The target was the 1,4-alpha-glucan-branching protein of Enterobacterales, possibly a single domain of it: MSDRIDRDVINALIAGHFADPFSVLGMHKTTAGLEVRALLPDATDVWVIEPKTGRKLAKLECLDSRGFFSGVIPRRKNFFRYQLAVVWHGQQNLIDDPYRFGPLIQENGCLAII

The starting binder was a nanobody, numbered sequentially along its chain: QVQLQESGGGLVQAGGSLRLSCAASGSTSGIIFMGWYRQAPGKEREFVAGIDITGTTNYADSVKGRFTISRDNDTVYLQMNSLKPEDTAVYYCAADLLTSNPGGYVEEYWGQGTQVTVSS

Here is the predicted structure of the unmutated complex.
């Protein structure tokens, strides 16, 4: 488990009781680099996808069997648009991360212009 | 370690065709993507076409309908039809290698490049 993510935080996220899931889930700059974290129950594999090329940039590690995933994105320093390729029941699905805009959401809930 | 060797570049008249090849050698079992980028003088390197281990292809908008990527084992091909002077560039082969499981790093490898010149 990453030193940056407490088990109590993971438990609260899974229970739906964590006050600010955007502070953990989605894309974040960390001491280990640029990280993506996702809560995807029942997923077996999760990849971060570059949309224009379809390239798999990183495979997220399953840190909790209830579906908490995290991974460092190599060679990327700035936030970027991404999708997730998620395997459920042997089927790969391409989804937008619902938390992908966490760092861009202003206090009033509106997206910052980028 | 993976080595990528491009071939098939050259000089061609506008409207003509070329077929590029990129052969991967070395520890190729972890390759999950192969593709082509290009760089014209004074411009940034740009994506052209790619293919992953499932056979899914992606193309830059500027080449859709004219270029076709295909893969046979550890060799990827780029069939370039209806070439335009704007396609003149050095074409680079790229490959992504998954280096570990369960959470893995994707290592990026590049070829030396092959020149494509399209004369008007």

The site combined target strands bearing W47, L57, K59, V87, Q92 and L94 with loops bearing P51 to K56, R75 and G90. Initially, binder F33, Y37, D96 and E108 surrounded target R55, while binder F47 and N58 lay against target T53. All complexes were modelled, so the structures and binding outcomes are predictions, not measurements. Each mutant was compared with the best design so far, termed the reference.

The first mutant, F33W in CDR1 with N58H in CDR2, was a better predicted binder and became the reference. Tryptophan preserved the packing on target R55 and added a hydrogen bond to the target T53 backbone, which phenylalanine cannot donate. Histidine gave up asparagine's bond to that backbone but lay along target K52, T53 and G54. Binder E108 also gained a salt bridge to target R75, while binder Y37 stopped packing on target R55. Either substitution may have driven the gain.

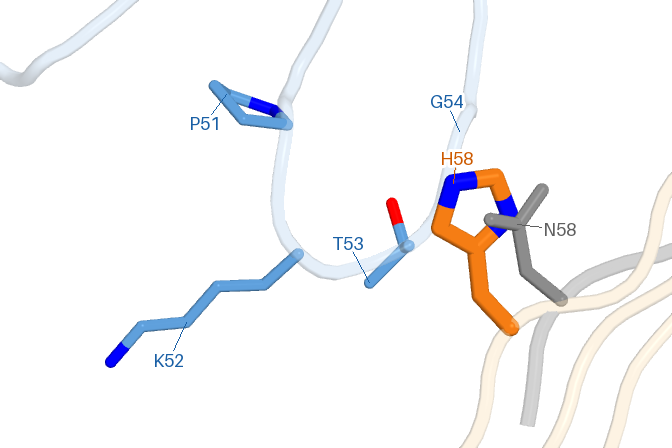
N58H beside target P51 to G54, with the old side chain in gray, the new in orange and target residues in blue. Only one of the repeated predictions is pictured each time, with dashes for its possible hydrogen bonds; the description keeps to bonds found in a majority of the models.

With G104S and V106T in CDR3, predicted binding was essentially unchanged. Serine brought a backbone hydrogen bond and packing with target K59, which glycine had only grazed. Threonine replaced valine's packing on target L57 with hydrogen bonds to target K56, L57 and R75. These bonds may merely have repaid the cost of shedding water, and the reference was kept.

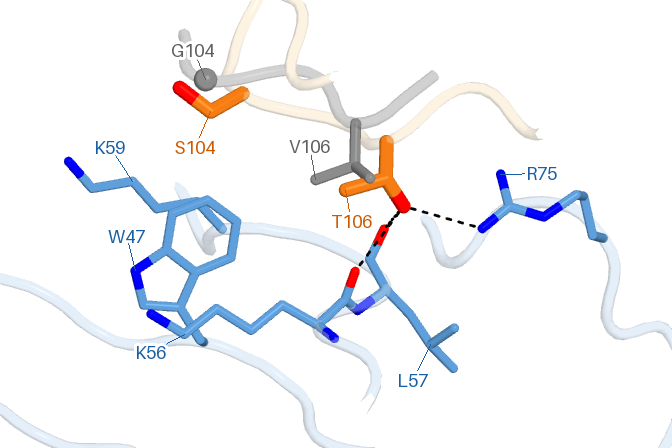
V106T and G104S with target W47, K56, L57, K59 and R75.

H58D alone gave a far poorer predicted binder. Histidine had covered target K52 to G54, whereas the mutant could not be placed reliably. A carboxylate may be costly to bury against this loop, although no contacts were available to test that explanation.

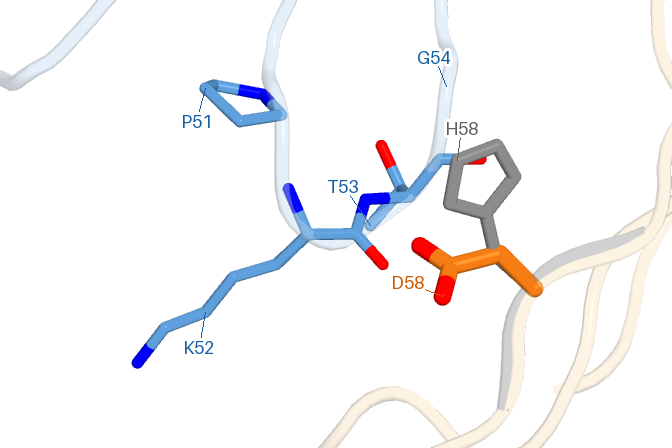
H58D laid onto the reference pose, near target P51 to G54.

Combining W33T with D96Y in CDR3 also produced a far poorer predicted binder, with no dependable pose. The substitutions removed both the indole that packed on target R55 and a carboxylate that paired with it, plausibly dismantling the arginine's pocket.

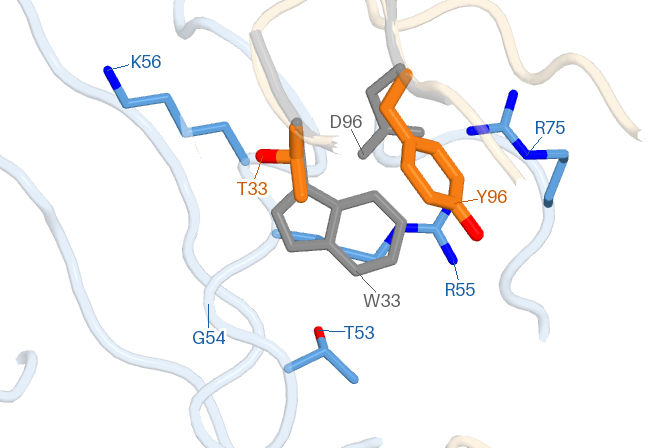
W33T and D96Y laid onto the reference pose, with target T53 to K56 and R75.

The G104Y and V106I mutant was neither a better nor a poorer predicted binder. Tyrosine packed on target W47 and K59, and isoleucine shifted from target L57 to W47 and K56. Binder E108 lost target R75, perhaps offsetting the added packing, and neither substitution was retained.

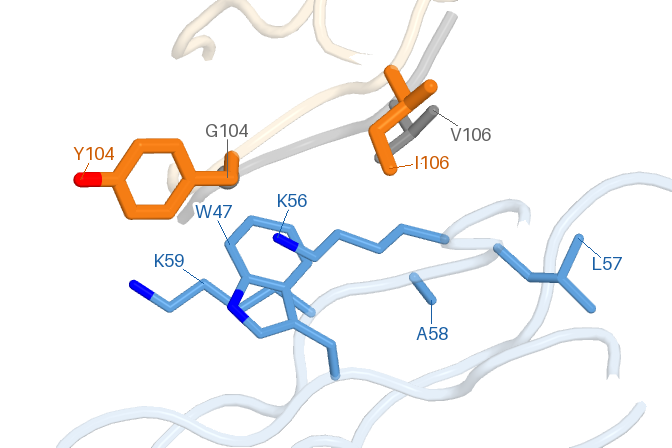
V106I and G104Y with target W47 and K56 to K59.

G104F together with E108S, both in CDR3, made a poorer predicted binder. Phenylalanine packed on target K59, but serine offered only a hydrogen bond to target R55 where glutamate had formed salt bridges with R55 and R75. Since an aromatic residue at binder position 104 had just been tolerated, the lost charge was the likelier cause.

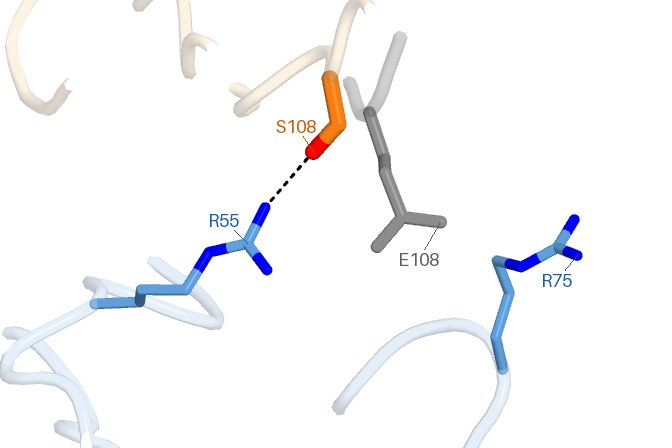
E108S with target R55 and R75.

Pairing I32L in CDR1 with H58K left predicted binding about level, and the reference stood. Leucine packed on target W47 instead of K56, lysine retained only target T53 from histidine's footprint, and binder E108 lost target R75. Histidine's wider coverage thus appeared dispensable here.

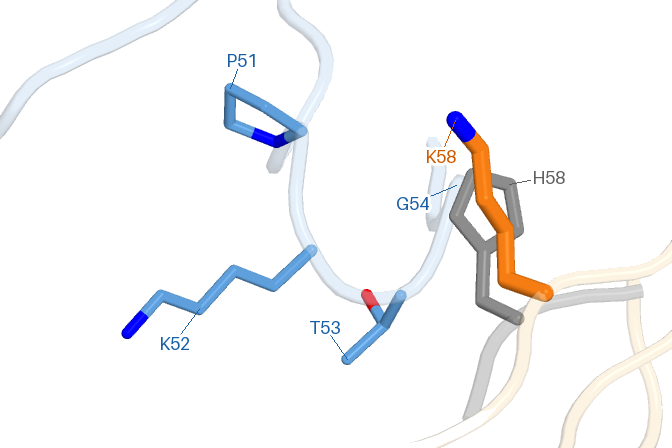
H58K with target P51 to G54.

A far poorer predicted binder resulted from D96G with G104R, and its placement was uncertain. Glycine removed a salt bridge to target R55, while arginine put a positive charge where the binder had skirted target K59. Both changes probably suited this basic surface badly.

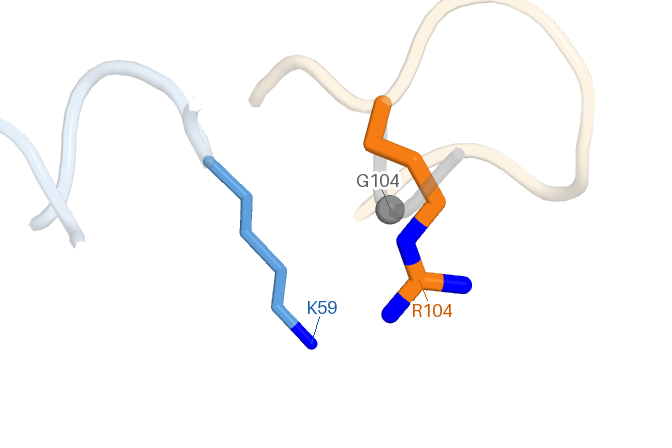
G104R with target K59.

I32T with H58N made little difference to predicted binding and was not adopted. Threonine lost isoleucine's packing on target K56, and the restored asparagine packed only on target T53. This hinted that W33 had mattered more in the first mutant, though the accompanying substitution prevented a clean test.

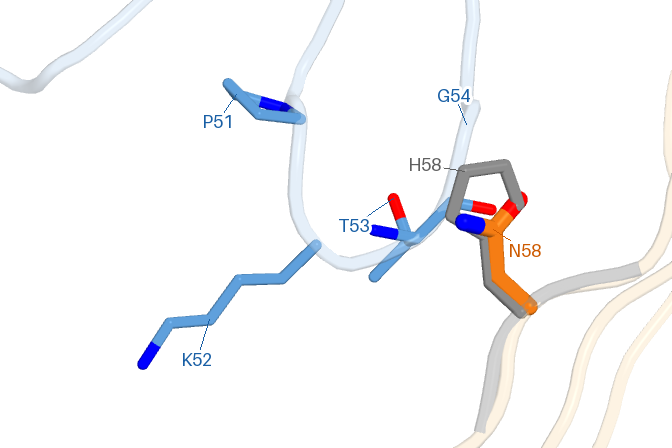
H58N with target P51 to G54.

The single CDR3 substitution L98Y yielded a better predicted binder, which became the reference. Leucine had packed on target W47 alone, whereas tyrosine also reached target K59. Its broad ring presumably suited both the indole and the lysine's aliphatic stem.

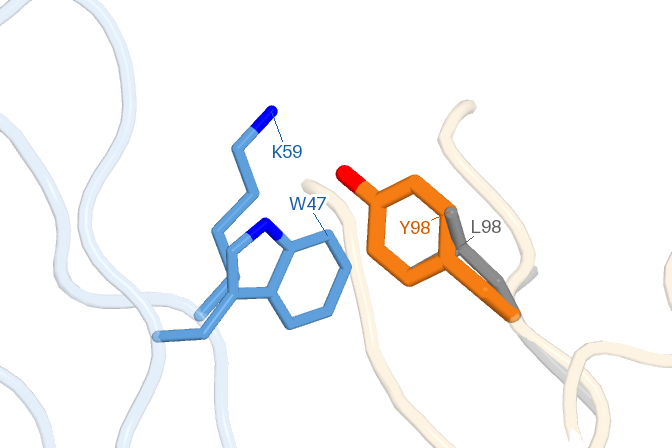
L98Y with target W47 and K59.

The mutant carrying I32E and Y98K was a poorer predicted binder. Glutamate turned packing on target K56 into a salt bridge, but lysine made no lasting contact where tyrosine had spanned target W47 and K59. The new ion pair apparently could not compensate for the missing ring.

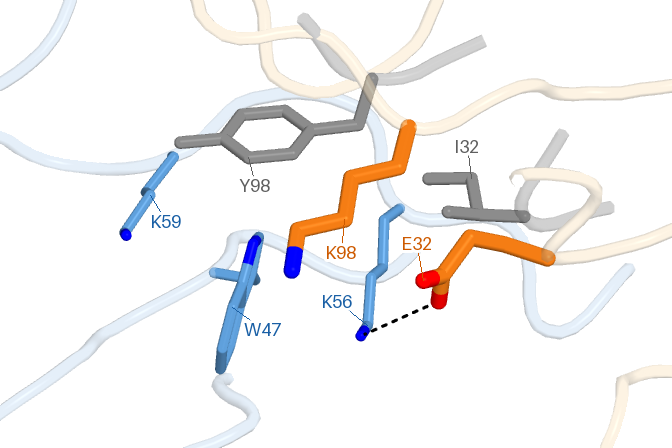
I32E and Y98K with target W47, K56 and K59.

H58Y with Y98S likewise gave a poorer predicted binder. Tyrosine at binder position 58 kept target T53 and G54 but lost K52. Serine scarcely reached target W47 and left K59, although binder V106 now packed on target W47. The result again suggested a need for bulk at binder position 98, without excluding a cost from H58Y.

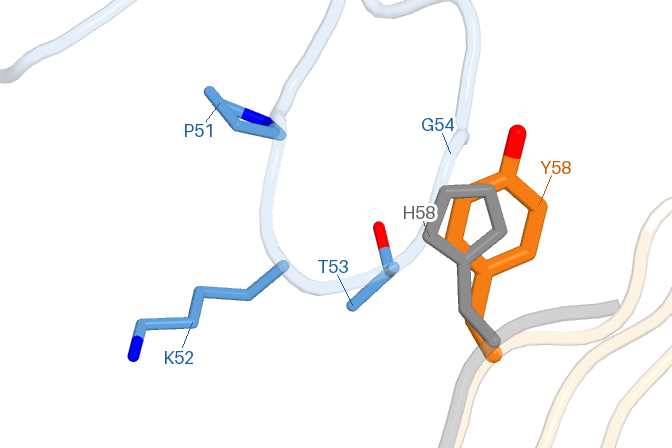
H58Y with target P51 to G54.

Introducing D96Q and E108S led to a poorer predicted binder. Glutamine packed on target R55 and hydrogen-bonded to the K56 backbone, and serine bonded to target R55, but the salt bridges of both original acids were gone. New contacts from binder I32 to target W47, and from binder D52 to target K56 and Q92, did not make up the difference. Neutral polar groups seemed inadequate partners for the arginine.

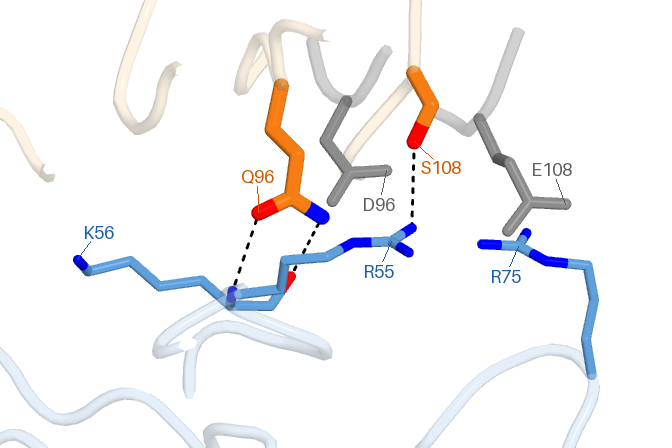
D96Q and E108S with target R55, K56 and R75.

When D96G was combined with V106T, the mutant was a far poorer predicted binder. Glycine surrendered the salt bridge and hardly met target R55. Threonine, replacing a loosely engaged valine, packed on target L57 and hydrogen-bonded to the K56, L57 and R75 backbones. Binder I32, G104 and Y105 also gained contacts. Because V106T had been tolerated earlier, losing D96 was the more probable cause.

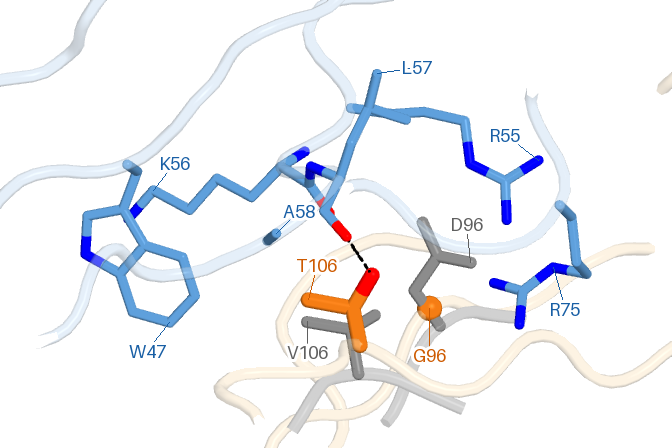
V106T and D96G with target W47, R55 to A58 and R75.

I53D and T54F in CDR2 produced a better predicted binder, and both entered the reference. Neither original residue had engaged the target consistently. Aspartate now formed a salt bridge with target K56, and phenylalanine packed on target V87 and Q92. Binder D52 and T56 also hydrogen-bonded to target Q92, and binder I32 reached target W47. Charge pairing and nonpolar burial may both have helped, but their shares were not separated.

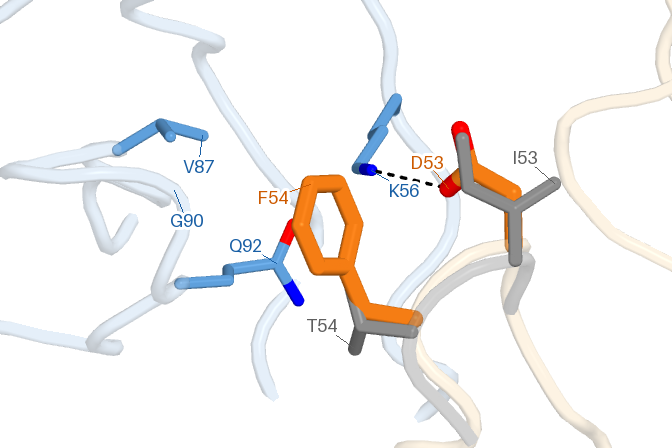
T54F and I53D with target K56, V87, G90 and Q92, the old binder laid onto the new pose.

D53Q with H58L was a poorer predicted binder. Glutamine reduced the salt bridge with target K56 to a hydrogen bond, although binder D52 took up an ion pair with that lysine. Leucine touched only target T53. As similarly narrow contact at binder position 58 had been tolerated before, the lost charge was a plausible but unproven cause.

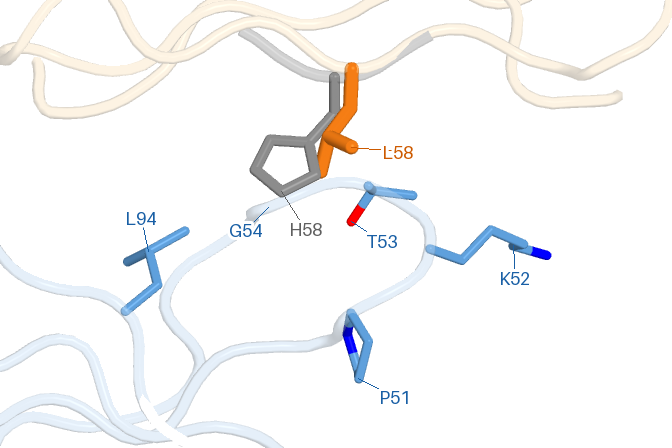
H58L with target P51 to G54 and L94.

The best design therefore carried F33W, I53D, T54F, N58H and L98Y. It was a far better predicted binder than the starting nanobody, with a confidently modelled interface.

Its sequence was: QVQLQESGGGLVQAGGSLRLSCAASGSTSGIIWMGWYRQAPGKEREFVAGIDDFGTTHYADSVKGRFTISRDNDTVYLQMNSLKPEDTAVYYCAADLYTSNPGGYVEEYWGQGTQVTVSS

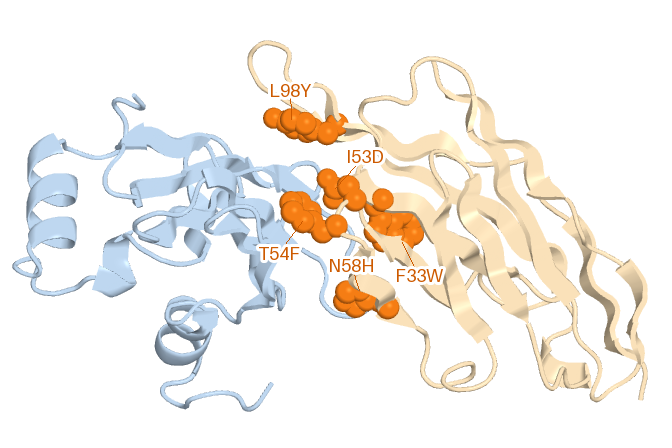
The final complex, with the target in pale blue, the binder in pale orange and side chains differing from the start as orange spheres.

Overall, the predictions favored acids facing the target's basic loop and aromatic rings on the surfaces around it. Target R55 was best served by binder D96 and E108, supported by Y37 and W33, while binder W33, F47 and H58 held target T53. Tyrosine at binder position 98, spanning target W47 and K59, was the only substitution shown to help by itself. In CDR2, the favored pair was an acid at 53 for target K56 and an aromatic at 54 for target V87 and Q92, flanked by hydrogen-bonding D52 and T56. Binder positions 32, 104 and 106 accepted some variation without evident gain. The predictions argued against aspartate at binder position 58, small or positively charged residues at 98, and removing the acid at 53, 108 or especially 96, even when new contacts formed elsewhere.